Student: How does a binder grip a helical surface where greasy methionines lie among charged side chains? That is the problem posed by this site on a DUF86 domain-containing protein from Parabacteroides.

The target sequence is: MCKEEIALLLEQIRDSLAVVMERALVVKTVEDFTHSADGMMRLDSICMQLVTVGEAIKNIDKYTNKELFPRYPSIDWRSVMGLRDIIAHQYFNVDADIIFRIVKVNIPELLIVIDHIIADQKEESLKENTE

The starting minibinder is: MSEREREIRRLRHMIAILREVVAAHEALAEEVEREAEAEESGVRRRNLEFFAKVVREQIDMRKRQLAEVERALREAE

The predicted pose of the binder on its target:
Amino acid sequence: MCKEEIALLLEQIRDSLAVVMERALVVKTVEDFTHSADGMMRLDSICMQLVTVGEAIKNIDKYTNKELFPRYPSIDWRSVMGLRDIIAHQYFNVDADIIFRIVKVNIPELLIVIDHIIADQKEESLKENTE
Amino acid sequence: MSEREREIRRLRHMIAILREVVAAHEALAEEVEREAEAEESGVRRRNLEFFAKVVREQIDMRKRQLAEVERALREAE
């Protein structure tokens, strides 16, 4: 995998996280996810996006020989890579509270760090071209 | 209204919601699968196929939830 493919995956992750935050804007309580068809469809859409983020993070971690993400220790990357399992367990138990907390607390922080990673990769690429 | 009657009403409401959600996800899965079949780019096609698989897994989970609620309603009635 080349550096351009890693950058593409990072942009995909950022776009997915932005969709999650946008779709969660109207969600004020856990009950907003569970009391209507529209609410449940919103929950499920968010979960679908989170699964794709977790898989993309796993791919980048593998391709970077597990050396990229430790540079950004404010995020628990094992938990992010485990999102598919967390989400599958959540649906089996029908407990939206964990997803609500992930979306409202963890996802905004993850987006900030992903933007930082993207900026660092661009800066490193520019240095290689000019220095 | 008795506690039993409130439970029956709640279960019926949940069943209606879950059926609507499953139908919406089935329509989405079919749409994404059609997009994947029409997609000329191998990379983009594989991304659409992965997303369709995620949608199909969601359908299965919601169908299992629906079956559980339907069973609970039968027992409460």

Tutor: It has to cover nonpolar atoms without stranding polar ones. Its two helices lie across the target's Met40, Met41 and Met48, with Asp44 in their midst. All structures here are computed, and every effect on binding is judged from a modelled interface, not measured.

Student: The first trial puts histidine in place of Asn47 and tyrosine in place of Phe51, on the binder's second helix. The asparagine grazes target Gln12, and the phenylalanine rests on target Met48. What happens?

Tutor: The pair comes out ahead in the prediction and becomes the parent, the design that further changes build on. His47 meets target Gln12 and Thr52. Tyr51 lies against target Met48, Gln49 and Thr52, hydrogen bonding to Gln49. A ring with a polar tip plausibly suits this mixed patch, though neither change can take the credit alone.

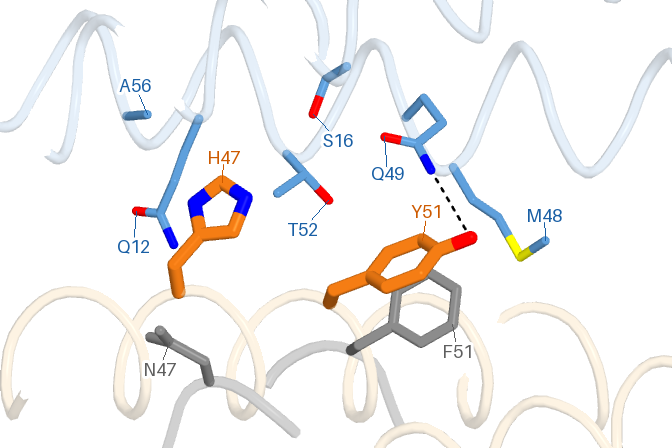
Tyrosine in place of binder Phe51 and histidine in place of Asn47 near target Gln12, Met48, Gln49 and Thr52, with old side chains gray, new ones orange and target residues blue. Only one of the repeated predictions is pictured each time, with dashes for its possible hydrogen bonds; the description keeps to bonds found in a majority of the models.

Student: What about phenylalanine in place of binder Ile17, which covers target Ser36, Ala37 and Met40 from the first helix, with alanine in place of that new His47?

Tutor: Predicted binding is far weaker, and no reliable bound arrangement emerges. The ring may crowd the target, or the histidine's contacts may be missed.

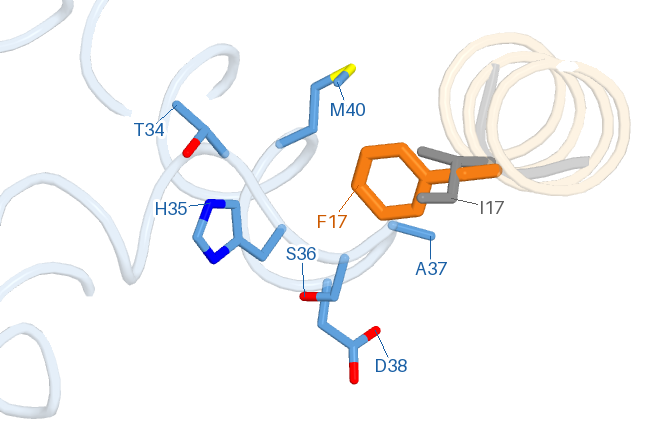
Phenylalanine in place of binder Ile17, overlaid on the parent's pose near target Ser36, Ala37 and Met40.

Student: Suppose the binder takes leucine in place of Tyr51, the partner of target Gln49, and tryptophan in place of Lys53, which sits near the similarly charged target Arg84?

Tutor: The prediction is about level, so the parent stays. Leu51 only brushes target Met48 and Thr52, and Trp53 finds no steady partner. Binder Glu57 loses its salt bridge to target Arg84, but binder His25 gains contact with target Met48 and binder His47 hydrogen bonds to target Gln12, which may compensate.

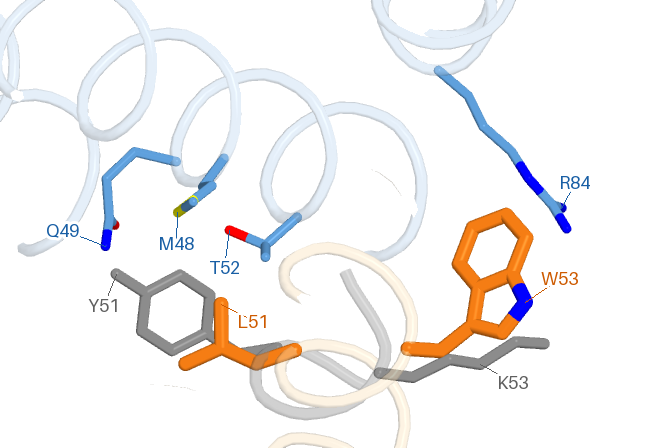
Leucine in place of binder Tyr51 and tryptophan in place of Lys53, near target Met48, Gln49, Thr52 and Arg84.

Student: And serine alone in place of binder Tyr51, whose ring spans target Met48, Gln49 and Thr52?

Tutor: That is expected to hurt badly. Serine just reaches target Thr52, and binder His47 loses its contact there. A hydroxyl apparently achieves little without enough side chain to cover the patch.

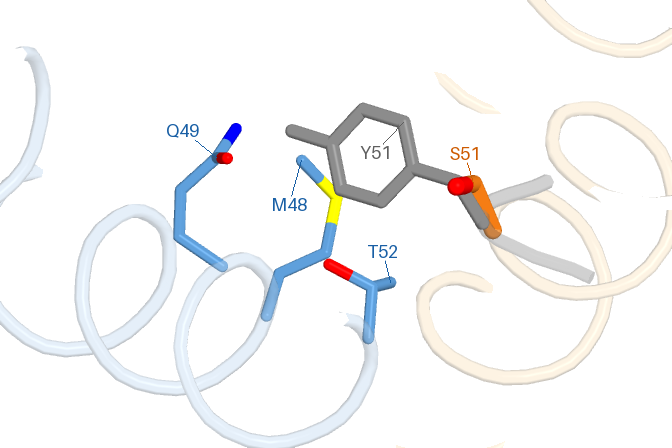
Serine in place of binder Tyr51, near target Met48, Gln49 and Thr52.

Student: Binder Glu20 touches target Ala37 and lies near another negative charge, target Asp38. How does isoleucine in place of Glu20 fare?

Tutor: It comes out behind in the prediction. Isoleucine keeps the Ala37 contact and removes the like-charge pairing, so the contacts don't explain the loss.

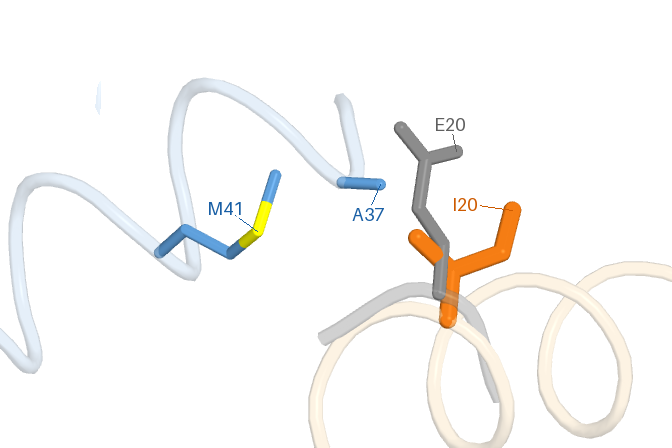
Isoleucine in place of binder Glu20, near target Ala37 and Met41.

Student: What about lysine in place of that same Glu20, with glutamate in place of binder Arg62, which leans on target Met40 and forms a salt bridge with target Asp44?

Tutor: This variant falls far behind in the prediction and cannot be placed with confidence. Glutamate would face another acid, a likely source of repulsion, though the lysine may contribute.

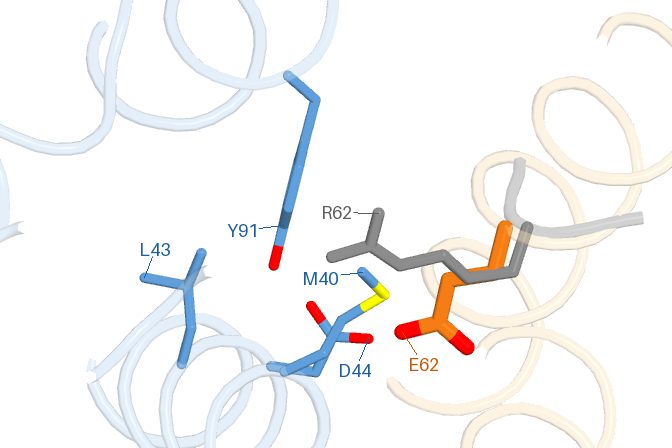
Glutamate in place of binder Arg62, overlaid on the parent's pose near target Met40, Asp44 and Tyr91.

Student: Another trial repeats serine in place of binder Tyr51, over target Met48, and adds tryptophan in place of binder Arg64, which skims target Phe92. The result?

Tutor: Predicted binding is weaker than the parent's. Trp64 settles against target Phe92, but Ser51 again hardly reaches target Thr52. The added contact seems insufficient to replace the tyrosine.

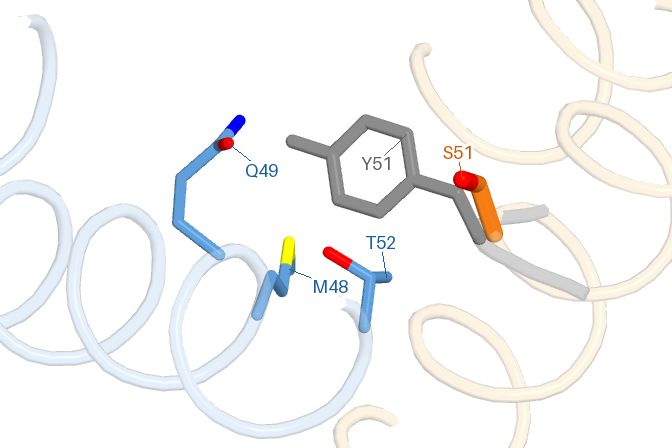
Serine in place of binder Tyr51, beside target Met48, Gln49 and Thr52.

Student: What if the only change is leucine in place of binder Arg62, the partner of target Met40 and Asp44?

Tutor: It is expected to hurt greatly, and the model finds no dependable fit. This isolates the arginine's importance. Leucine could suit a methionine, but it offers the aspartate neither charge nor hydrogen bonds, which is probably the trouble.

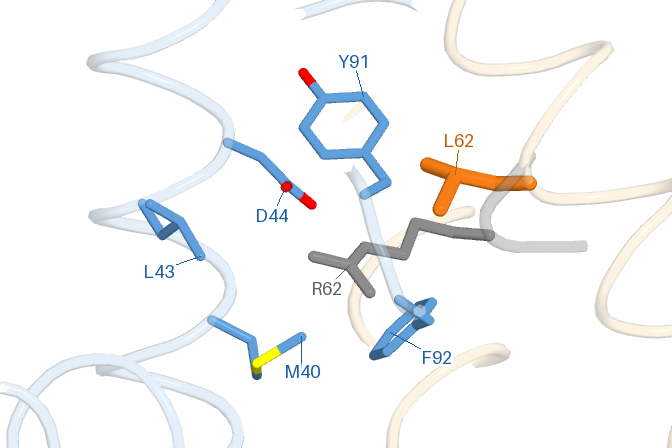
Leucine in place of binder Arg62, near target Met40, Asp44 and Tyr91.

Student: And glutamate in place of binder Lys53, reversing the charge near target Arg84?

Tutor: Predicted binding hardly moves. Glu53 makes no lasting contact, suggesting that this nearby charge matters little.

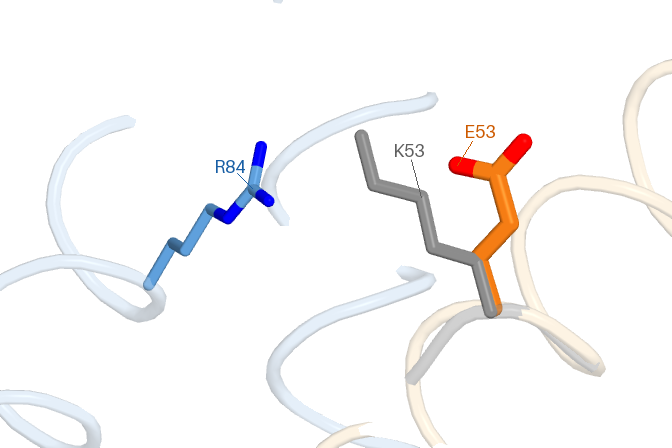
Glutamate in place of binder Lys53, near target Arg84.

Student: Binder Gln58, on the second helix, touches target Met48 and hydrogen bonds to target Asp44 and Tyr91. What does phenylalanine in place of Gln58 do?

Tutor: Predicted binding is stronger, and this becomes the parent. The ring nestles against target Asp44, Cys47, Met48 and Tyr91. Binder Arg62 now hydrogen bonds to target Tyr91, and binder His25 touches target Met48. The likely gain is a better-filled, largely nonpolar hollow, with arginine taking over some polar duties.

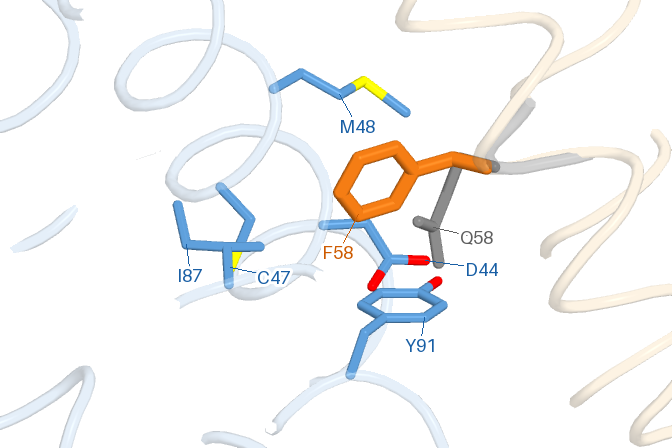
Phenylalanine in place of binder Gln58, among target Asp44, Cys47, Met48 and Tyr91.

Student: Next the binder gets tryptophan in place of Ile17, over target Ser36, Ala37 and Met40, and tyrosine in place of Arg62, which engages target Met40, Asp44 and Tyr91. How does that go?

Tutor: It lands far behind in the prediction, with no trustworthy placement. Losing the salt bridge could be enough, so the tryptophan's share is unknown.

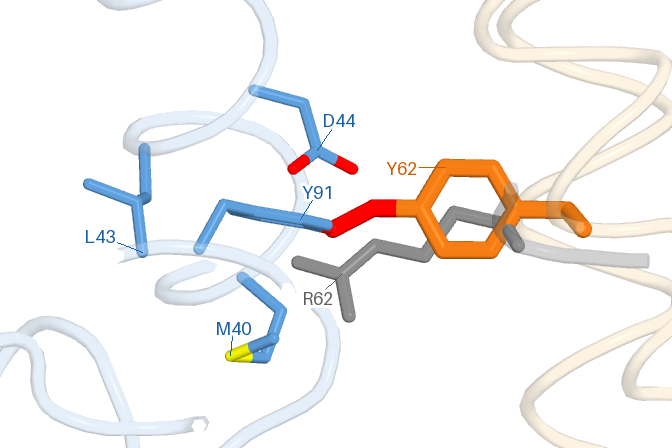
Tyrosine in place of binder Arg62, near target Met40, Asp44 and Tyr91.

Student: What about alanine in place of binder Glu37, a first-helix residue with no regular target contact?

Tutor: The prediction is essentially unchanged. Alanine doesn't engage the target either.

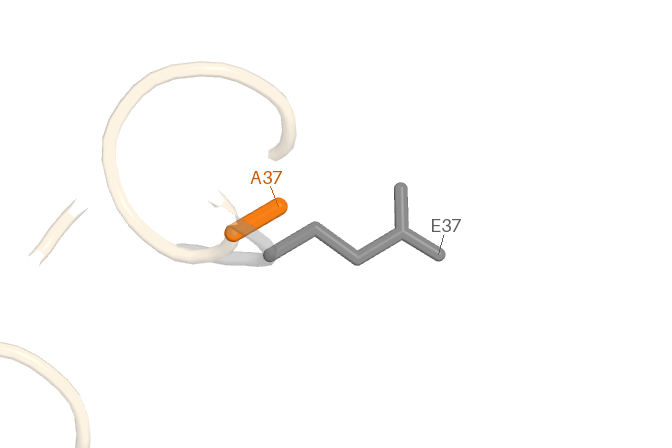
Alanine in place of binder Glu37, with no target residue close enough to draw.

Student: And methionine in place of binder Val43, which sits against target Glu5, Leu8 and Leu9?

Tutor: It is expected to make little difference. Methionine meets the same residues, so its extra length seems to buy nothing.

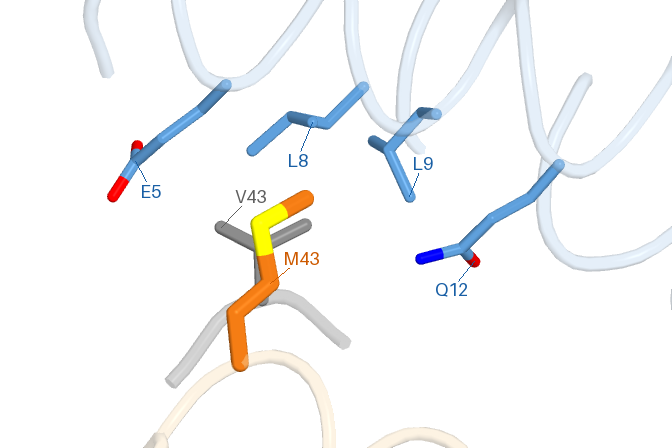
Methionine in place of binder Val43, near target Glu5, Leu8 and Leu9.

Student: Suppose the binder has valine in place of Ile15 and glutamine in place of Glu70, where neither original steadily touches the target?

Tutor: Predicted binding stays much the same, and both replacements remain out of contact.

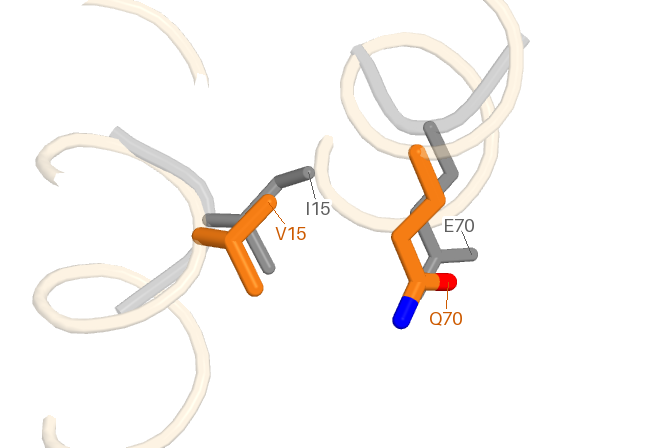
Valine in place of binder Ile15 and glutamine in place of Glu70, with no target residue nearby.

Student: What about asparagine in place of binder Ile17, on target Ser36, Ala37 and Met40, plus lysine in place of binder Val43, on target Glu5, Leu8 and Leu9?

Tutor: They roughly tie with the parent in the prediction. Asn17 keeps isoleucine's contacts, while Lys43 trades the target leucines for a salt bridge to Glu5. Size may matter more than greasiness at binder position 17, although it is never changed alone.

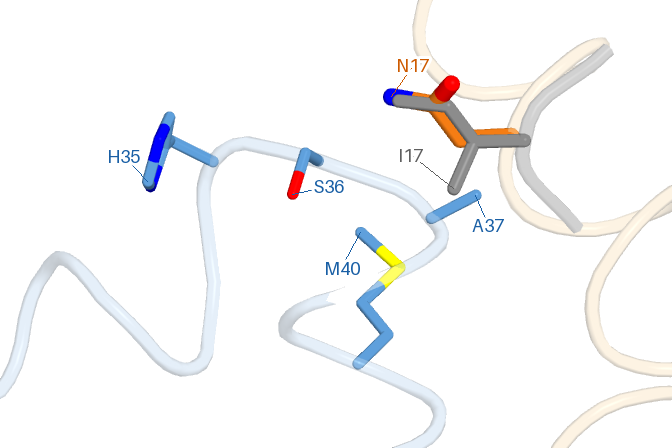
Asparagine in place of binder Ile17, near target Ser36, Ala37 and Met40.

Student: And glutamate in place of that same Val43, with alanine in place of binder Tyr51, which now contacts target Met48 and Gln49?

Tutor: Together they are expected to hurt. Glu43 brings a like charge near target Glu5, and Ala51 loses hold of the target. Either could be responsible, though the alanine echoes the serine results.

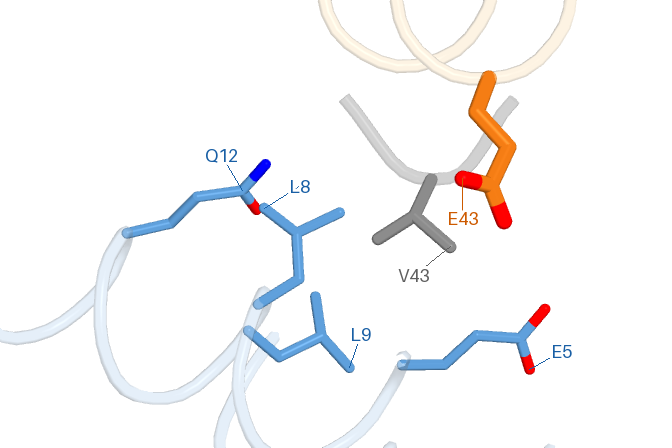
Glutamate in place of binder Val43, near target Glu5, Leu8 and Leu9.

Student: Binder Met14 only grazes target Met40. What comes of leucine in place of Met14?

Tutor: There is no clear shift in predicted binding. Leucine's contact is just as faint.

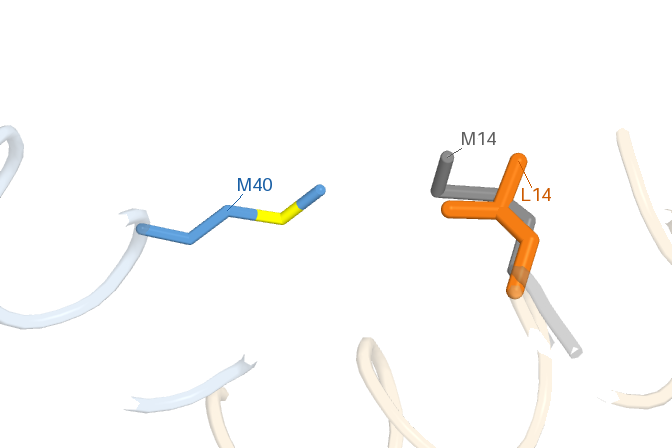
Leucine in place of binder Met14, near target Met40.

Student: How about valine in place of binder Arg46, which brushes target Glu5, and aspartate in place of binder Phe50, which covers target Val51, Thr52 and Glu55?

Tutor: The pair comes out about even in the prediction. Neither new residue keeps a steady contact, so the phenylalanine may contribute less than its coverage suggests.

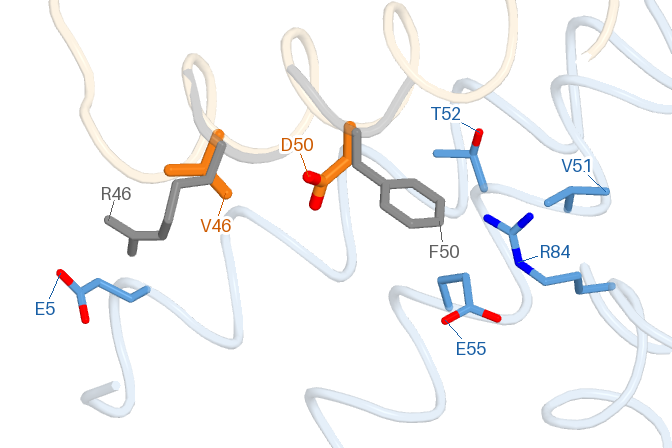
Aspartate in place of binder Phe50 and valine in place of Arg46, near target Glu5, Val51, Thr52 and Glu55.

Student: And isoleucine in place of binder Val22, which has no consistent target partner?

Tutor: The predicted effect is about neutral, and isoleucine finds no partner either.

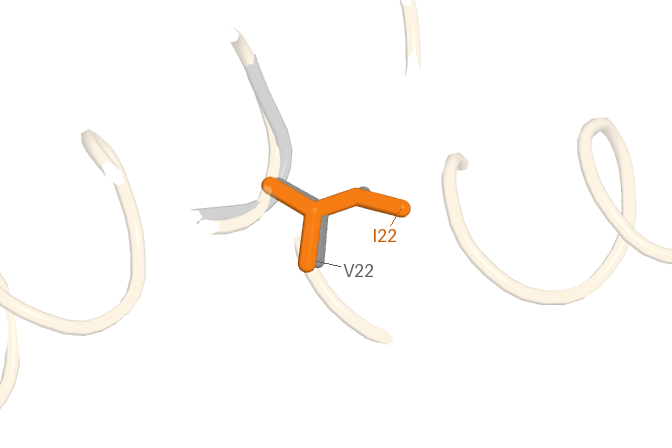
Isoleucine in place of binder Val22, with no target residue nearby.

Student: Which design is best overall?

Tutor: The one carrying histidine in place of Asn47, tyrosine in place of Phe51 and phenylalanine in place of Gln58. It comes out far ahead of the start in the prediction, with a confidently modelled interface.

Its sequence is: MSEREREIRRLRHMIAILREVVAAHEALAEEVEREAEAEESGVRRRHLEFYAKVVREFIDMRKRQLAEVERALREAE

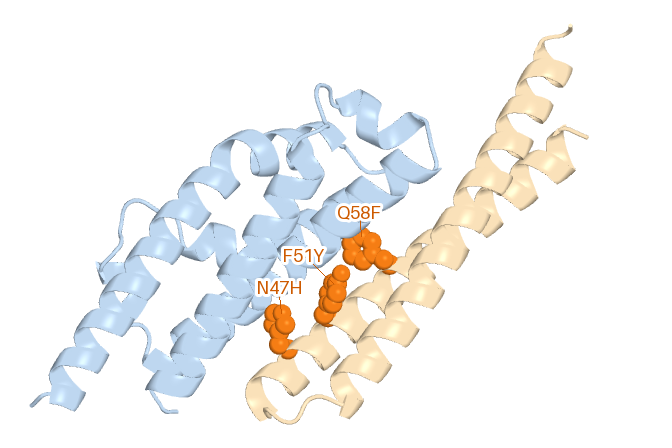
The final complex, with the target pale blue, the binder pale orange and side chains that differ from the start as orange spheres.

Student: So what does this target want from a binder?

Tutor: The predictions favor arginine at binder position 62 to pair with target Asp44, phenylalanine at 58 against target Cys47, Met48 and Tyr91, and a sizeable side chain at 51 over target Met48. Tyrosine serves there, alongside histidine at 47, and leucine is tolerated in one combination. Binder Val21, His25, Val54 and Val55 also cover the target's methionines, though no trial changes them.

The predictions argue against replacing binder Arg62, shrinking position 51 to serine or alanine, or giving up Glu20. Large rings at binder position 17 and an acid at 43 are suspect, but only from paired changes. Binder positions 14, 46, 50 and 53 look more forgiving. Above all, the favored designs fill the nonpolar surface around target Met48 while keeping a positive partner for target Asp44.